Q: What is the target?

A: It is the regulatory protein RecX from Bacteroidales, possibly just one domain of it.

Q: Here is the target sequence: MKIYTEEELLNKTSSLCSTSEHCISEIDDKLRRRGASEEMIGHIISKLLKENFIDETRYAKAFVRDKYRFNKWGIAKIRLALKMKRINHNDIETALDEIDRKEYLSILGDIIQSKRKSVKAKDKYEMNGKLIRFALSKGYEIDEIRLIIEQ

And here is the starting design, a 91-residue minibinder: GDDDDDDDDDEDNEERQERKDAALEQSFRVFYQLIEEVKEPELAALVQKAAPLLMPGDLGDFVDGSKKVLKKLKDPELRAKLKSIIEALEQ

Structure prediction before any mutation:
Amino acid sequence: MKIYTEEELLNKTSSLCSTSEHCISEIDDKLRRRGASEEMIGHIISKLLKENFIDETRYAKAFVRDKYRFNKWGIAKIRLALKMKRINHNDIETALDEIDRKEYLSILGDIIQSKRKSVKAKDKYEMNGKLIRFALSKGYEIDEIRLIIEQ
Amino acid sequence: GDDDDDDDDDEDNEERQERKDAALEQSFRVFYQLIEEVKEPELAALVQKAAPLLMPGDLGDFVDGSKKVLKKLKDPELRAKLKSIIEALEQ
Repeated sequence: MKIYTEEELLNKTSSLCSTSEHCISEIDDKLRRRGASEEMIGHIISKLLKENFIDETRYAKAFVRDKYRFNKWGIAKIRLALKMKRINHNDIETALDEIDRKEYLSILGDIIQSKRKSVKAKDKYEMNGKLIRFALSKGYEIDEIRLIIEQ
Repeated sequence: GDDDDDDDDDEDNEERQERKDAALEQSFRVFYQLIEEVKEPELAALVQKAAPLLMPGDLGDFVDGSKKVLKKLKDPELRAKLKSIIEALEQ
């Protein structure tokens, strides 16, 4: 097993944070996998926070924008994913509040329309059921989905 | 051939699917609540292992993970919610 010094781990993680956003839990996990002690992890994360390599408000906002625009995730799925990463409640909700509501619903409409082209169904009822299940799995809310499908 | 009772089977399937749909939607909220409220380390670890299975939508593995959580979960309200989700997603 290779043994890393605290300085080597700090350099690796600060370099990683320079190329893309990371949250505390991600860096914590990477350090533990490399054998860092609890004390080393605490020192490194404190320094990354102090030097703004990690900023969980910034992380959450970037995560939300990426997931709803790129992965086409609904808010419920994004909220849970950030909670799993141990992002605090205020950062999660602040980031979700930045979602452009019109853009978000337009994306839902687009993915439903695209899915409709690839789904085979006997009638309109069966088609709508398959579309609803698809959109629910991506984290969208049933009321929003029904509003779009009825259009 | 065998005369299939399509209308009765379709309506039973529709009700089953509606329960599955509601359970899937509720699963996101219930697991958010579980992560927030469960403090016991062993149970929290089970919750953290099961929650990611919702992300790719692998409901079979998610149900299995949820059953492990249910086995140790003691809060009556959360137990009822989680049990209802598991039952709907299984059948």

Where do they meet?

A: The site is mostly helical. It offers nonpolar side chains, including target Leu80, Met84 and Leu136, among charged ones such as Lys77, Lys83 and Glu141. The binder meets it with helices 1 and 2. All structures and outcomes here are computed, and none is measured. Each variant is compared with its parent, the best design so far.

Q: Do Tyr32 to Gln, Gln48 to Trp and Met55 to Glu in the binder leave the target bound more firmly?

A: No, far less firmly, the model predicts. On helix 1, Gln32 still lies against target Arg79, Leu80 and Lys83 but lacks tyrosine's hydrogen bond to His89. On helix 2, Trp48 reaches target Arg86, while Glu55 trades packing on target Trp73, Lys77 and Leu80 for a salt bridge to Lys77. The new contacts apparently cannot repay the losses.

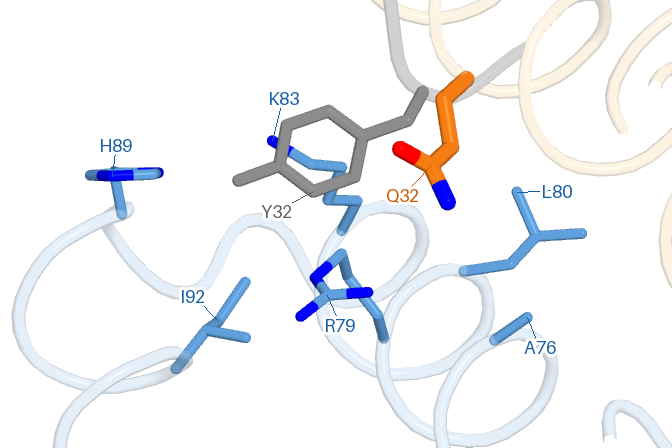
Binder Tyr32 to Gln, with the old side chain gray, the new one orange, and target residues including Leu80 and His89 blue. These views use one predicted model apiece and draw its polar contacts as dashes; the text follows the consensus of the predictions, so the two can differ.

Q: Give me a call on Asp12 to Gln with Met55 to Leu: keep, cut or indifferent?

A: Cut; predicted binding worsens. Position 12 has no stable target contact either way. Leu55 retains the backbone hydrogen bond to target Lys77 and picks up Met84, but loses Trp73 and Leu80. That exchange may be costly in this parent, though the two mutations are not separated here.

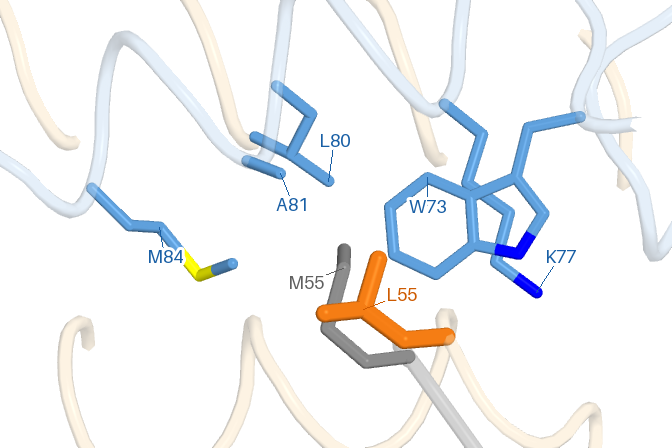
Binder Met55 to Leu beside target Trp73, Lys77, Leu80 and Met84.

Q: Up, down or flat: binding after Glu25 to Asp and Tyr32 to Gln?

A: Far down, by prediction. In the parent, Glu25 rests against target Leu136 and Ile142 and hydrogen-bonds to the Ile142 backbone, while Tyr32 reaches target His89. Both replacements are shorter and might fall short of these partners, but the variant cannot be placed reliably, so its contacts are unknown.

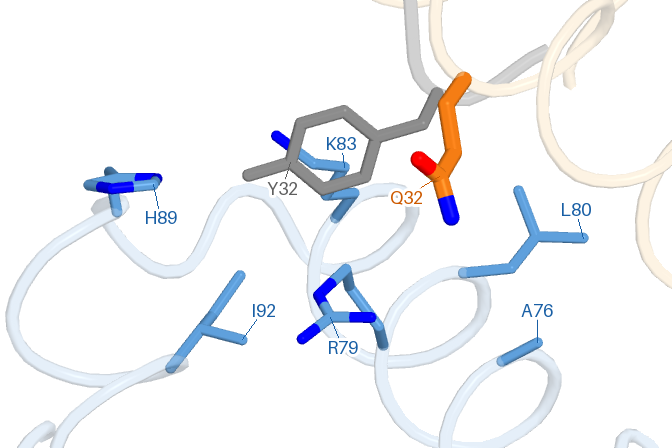
Binder Tyr32 to Gln with target Arg79, Leu80, Lys83 and His89.

Q: Classify Phe28 to His, Tyr32 to Phe and Met55 to Ser together: enhancing, neutral or detrimental?

A: Strongly detrimental to modelled affinity. The binder also sits differently. Phe28, on helix 1, originally fits against target Ala76, Lys77, Leu80 and Gly139, whereas His28 shifts toward target Trp73, Ala81 and Met84. Phe32, with no hydroxyl to offer target His89, moves to Lys77 and Ser137, and Ser55 only grazes target Lys83. Making positions 28 and 55 more polar may help unsettle the fit, but no single mutation can be blamed.

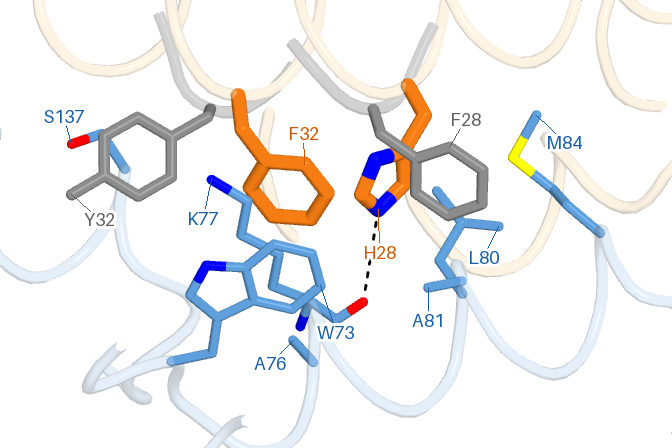
Binder Phe28 to His and Tyr32 to Phe near target Lys77, Leu80 and Ser137, with the old binder overlaid on the new pose.

Q: Assess whether Glu11 to Ala with Glu25 to Gln damages binding.

A: It doesn't; predicted binding improves, and this becomes the parent. Position 11 makes no lasting contact before or after. Gln25 preserves the packing on target Leu136 and Ile142 and the backbone hydrogen bond, so the contacts don't explain the gain. Removing negative charge near target Glu141 might help, but neither mutation is tested alone.

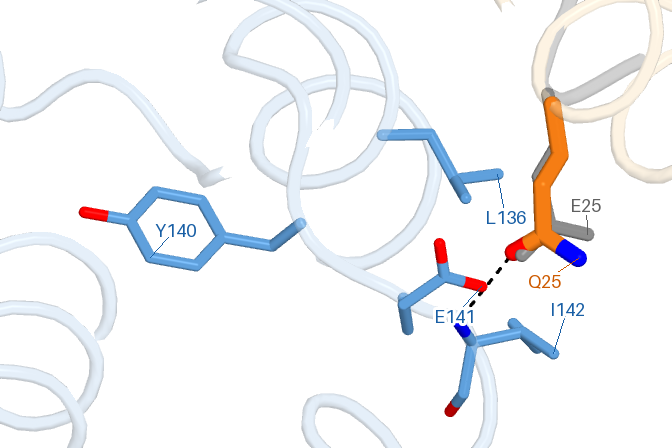
Binder Glu25 to Gln beside target Leu136, Tyr140, Glu141 and Ile142.

Q: I'm curious whether Tyr32 to Gln alone holds the target more firmly than the parent does.

A: No, the expected hold is far weaker. Gln32 still meets target Arg79, Leu80 and Lys83, but hydrogen-bonds to the Ala76 backbone instead of His89. Binder Phe31 also loses its contact with target Leu80. This mutation is enough by itself for a large loss, suggesting that glutamine cannot replace tyrosine's broad ring and far-reaching hydroxyl.

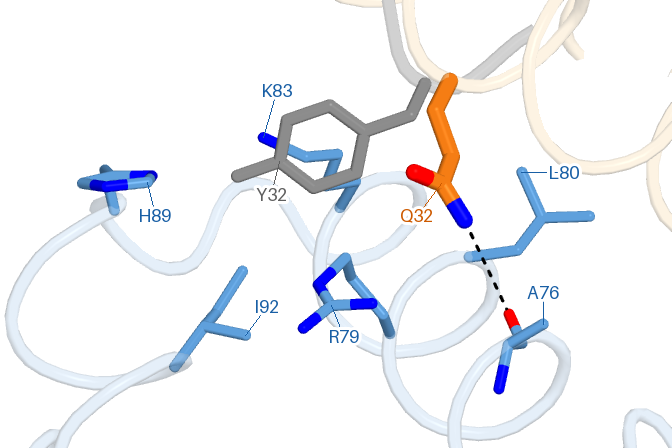
Binder Tyr32 to Gln among target Ala76, Arg79, Leu80, Lys83 and His89.

Q: What is your call on Ile35 to Leu: keep, cut or indifferent?

A: Keep; computed binding improves, and Leu35 joins the parent. This helix 1 position lies against target Lys83 and Met84 with either residue. Elsewhere, binder Met55 gains target Met84, while binder Gln17 and Phe31 lose target Arg133 and Leu80, respectively. Leucine branches farther from the backbone and generally suits helices better than isoleucine, which may improve the fit to the same partners.

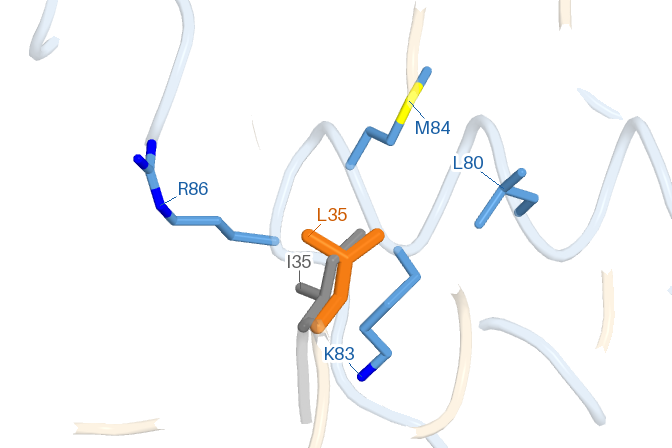
Binder Ile35 to Leu beside target Leu80, Lys83, Met84 and Arg86.

Q: Is binding up, down or flat after Phe28 to Asn, Tyr32 to Glu and Gln48 to Asn?

A: Sharply down in the prediction. No trustworthy bound arrangement emerges. In the parent, both rings press on target Leu80, Tyr32 also reaches target Ile92 and His89, and Gln48 merely brushes target Arg86. Replacing both rings with smaller polar or charged groups plausibly removes much of the nonpolar packing, though the individual effects are unresolved.

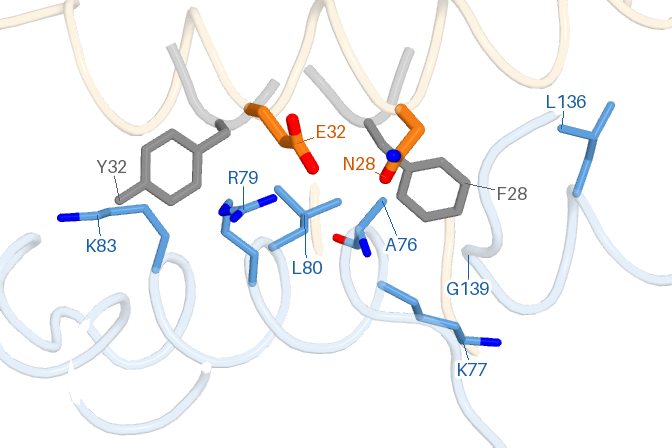
Binder Tyr32 to Glu and Phe28 to Asn, laid onto the earlier design's pose, near target Ala76, Lys77, Leu80 and Lys83.

Q: How would you classify Asn13 to Pro, Pro52 to Gln and Met55 to Leu: enhancing, neutral or detrimental?

A: Enhancing for predicted affinity, and all three carry forward. Position 13 has no regular target partner either way. Gln52 touches target Met84 as proline does, and Leu55 keeps target Lys77, Leu80 and Met84 while adding Ala81. Binder Gln48 now packs against target Met84 and hydrogen-bonds to its backbone.

Removing proline may let helix 2 settle more favorably. Since Met55 to Leu also appears in an earlier losing variant, its value may depend on its neighbors, or the other mutations may supply the gain.

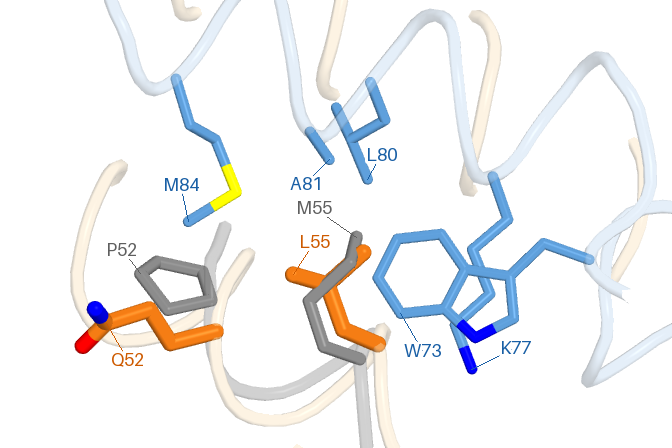
Binder Met55 to Leu and Pro52 to Gln beside target Lys77, Leu80, Ala81 and Met84.

Q: Does Asp12 to Gln by itself leave the target more firmly bound?

A: No, about as firmly in the model, so the parent stays. Neither side chain engages the target consistently from this early part of helix 1. That hints that Leu55 accounts for the loss when the two are paired, although the parent differs.

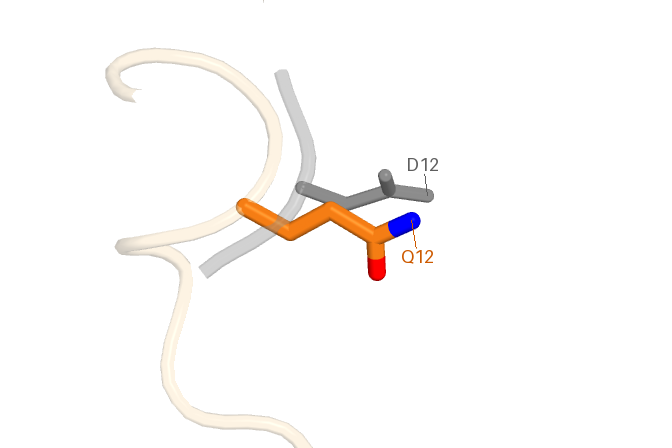
Binder Asp12 to Gln, with no target residue near enough to draw.

Q: Keep, cut or indifferent: Asp12 to Gln, Glu14 to Pro and Phe62 to His?

A: Indifferent; predicted binding is essentially flat, and none is retained. None of the original residues has a stable target contact. Pro14 now rests on target Tyr125 and Gln12 skims it, while His62, on helix 3, stays uninvolved. Touching this outlying tyrosine seems to add little.

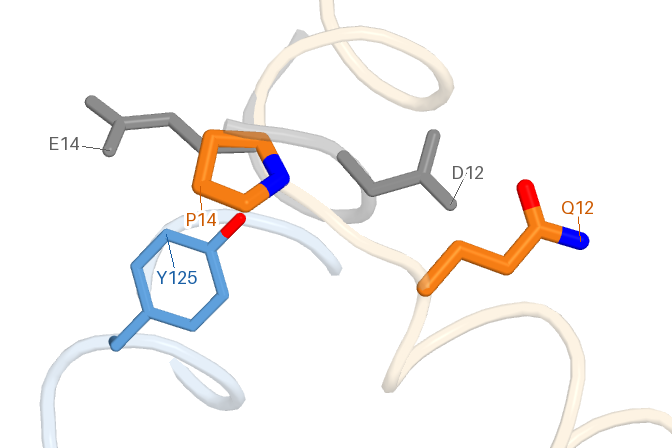
Binder Glu14 to Pro and Asp12 to Gln near target Tyr125.

Q: Up, down or flat after Glu14 to Pro alone?

A: Roughly flat, as computed, leaving the parent unchanged. Pro14 makes glancing contact with target Tyr125, and binder Asp21 gains a salt bridge to target Arg133. Surface salt bridges compete with water, which may be why this one brings no clear benefit.

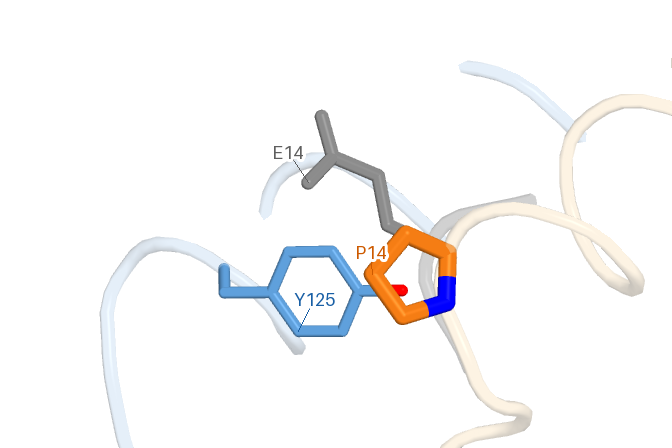
Binder Glu14 to Pro beside target Tyr125.

Q: Assess whether Arg29 to Lys with Leu59 to Glu harms binding.

A: It does; modelled binding suffers greatly. Arg29, on helix 1, forms a salt bridge with target Glu141, which Lys29 hardly reaches. Lysine keeps the charge but lacks arginine's length and forked hydrogen-bonding tip. Position 59, on helix 3, has no persistent target contact in either form, yet a charge replacing leucine could disturb the binder's own fold. Either mutation, or both, could be responsible.

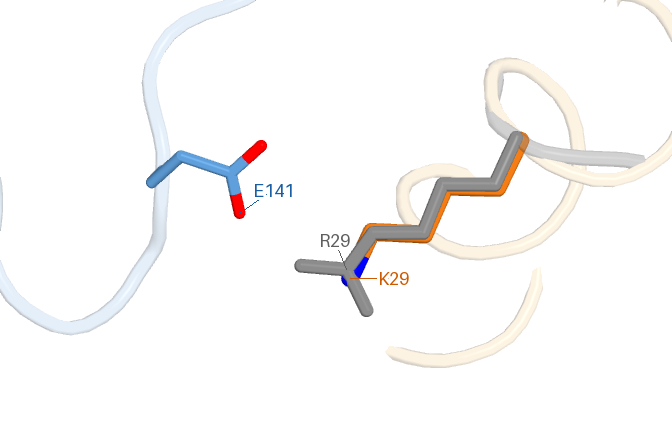
Binder Arg29 to Lys beside target Glu141.

Q: Is the target held more firmly with Asp12 to Gln and Lys49 to Ala?

A: No, the predicted hold is about the same, and neither is adopted. Position 12 and position 49, on helix 2, lack regular target partners before and after, so their charges appear to matter little.

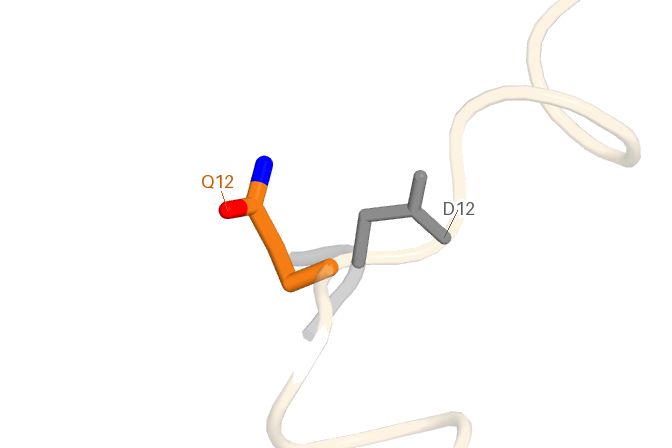
Binder Asp12 to Gln, with no target residue within drawing distance.

Q: And your call on Asp2 to Val with Leu53 to Asp: keep, cut or indifferent?

A: Indifferent; expected binding is about level, so the parent stands. Position 2 is in a loop and position 53 in helix 2. Neither settles against the target, which probably explains why such large chemical changes are tolerated.

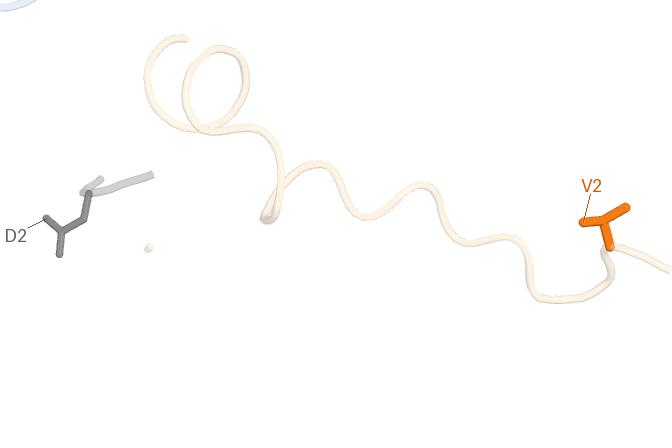
Binder Asp2 to Val, with the old binder overlaid on the new pose and no target residue close enough to show.

Q: Which design is best overall?

A: The one carrying Glu11 to Ala, Asn13 to Pro, Glu25 to Gln, Ile35 to Leu, Pro52 to Gln and Met55 to Leu. It is predicted to bind far better than the start, with a confidently modelled interface. Its sequence is: GDDDDDDDDDADPEERQERKDAALQQSFRVFYQLLEEVKEPELAALVQKAAQLLLPGDLGDFVDGSKKVLKKLKDPELRAKLKSIIEALEQ

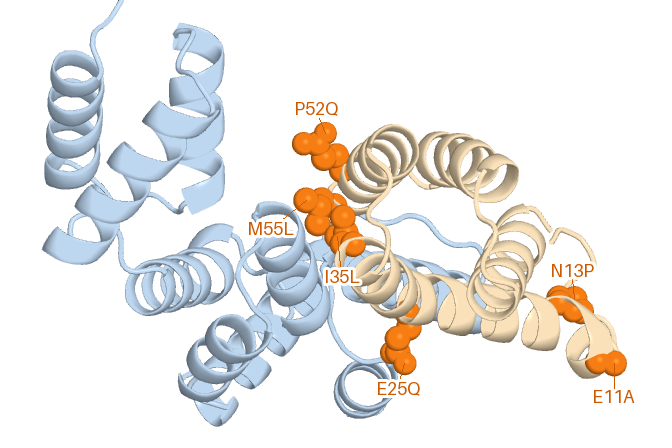
The whole final complex, with the target pale blue, the binder pale orange and side chains that differ from the start as orange spheres.

Q: What does this target want from a binder?

A: The predictions favor aromatic rings around target Leu80. The clearest case is binder Tyr32, whose ring packs while its hydroxyl can reach target His89. Binder Phe28 sits alongside, though its evidence comes only from combined mutations. They also favor Leu35 against target Lys83 and Met84. In the best design, binder Gln48, Ala51, Gln52 and Leu55 gather around that same methionine, and Leu54 helps cover target Leu80.

Toward the other side of the site, binder Asp21 and Leu24 rest on target Leu136, and a neutral Gln25 hydrogen-bonds to the target Ile142 backbone. Salt bridges join binder Arg29 to target Glu141 and binder Glu36 to target Lys83.

The predictions argue against glutamine at 32, against combinations that replace both rings with smaller polar groups, and against pairing Lys29 with Glu59. Mutations tried at binder positions 2, 12, 14, 49, 53 and 62 make little computed difference.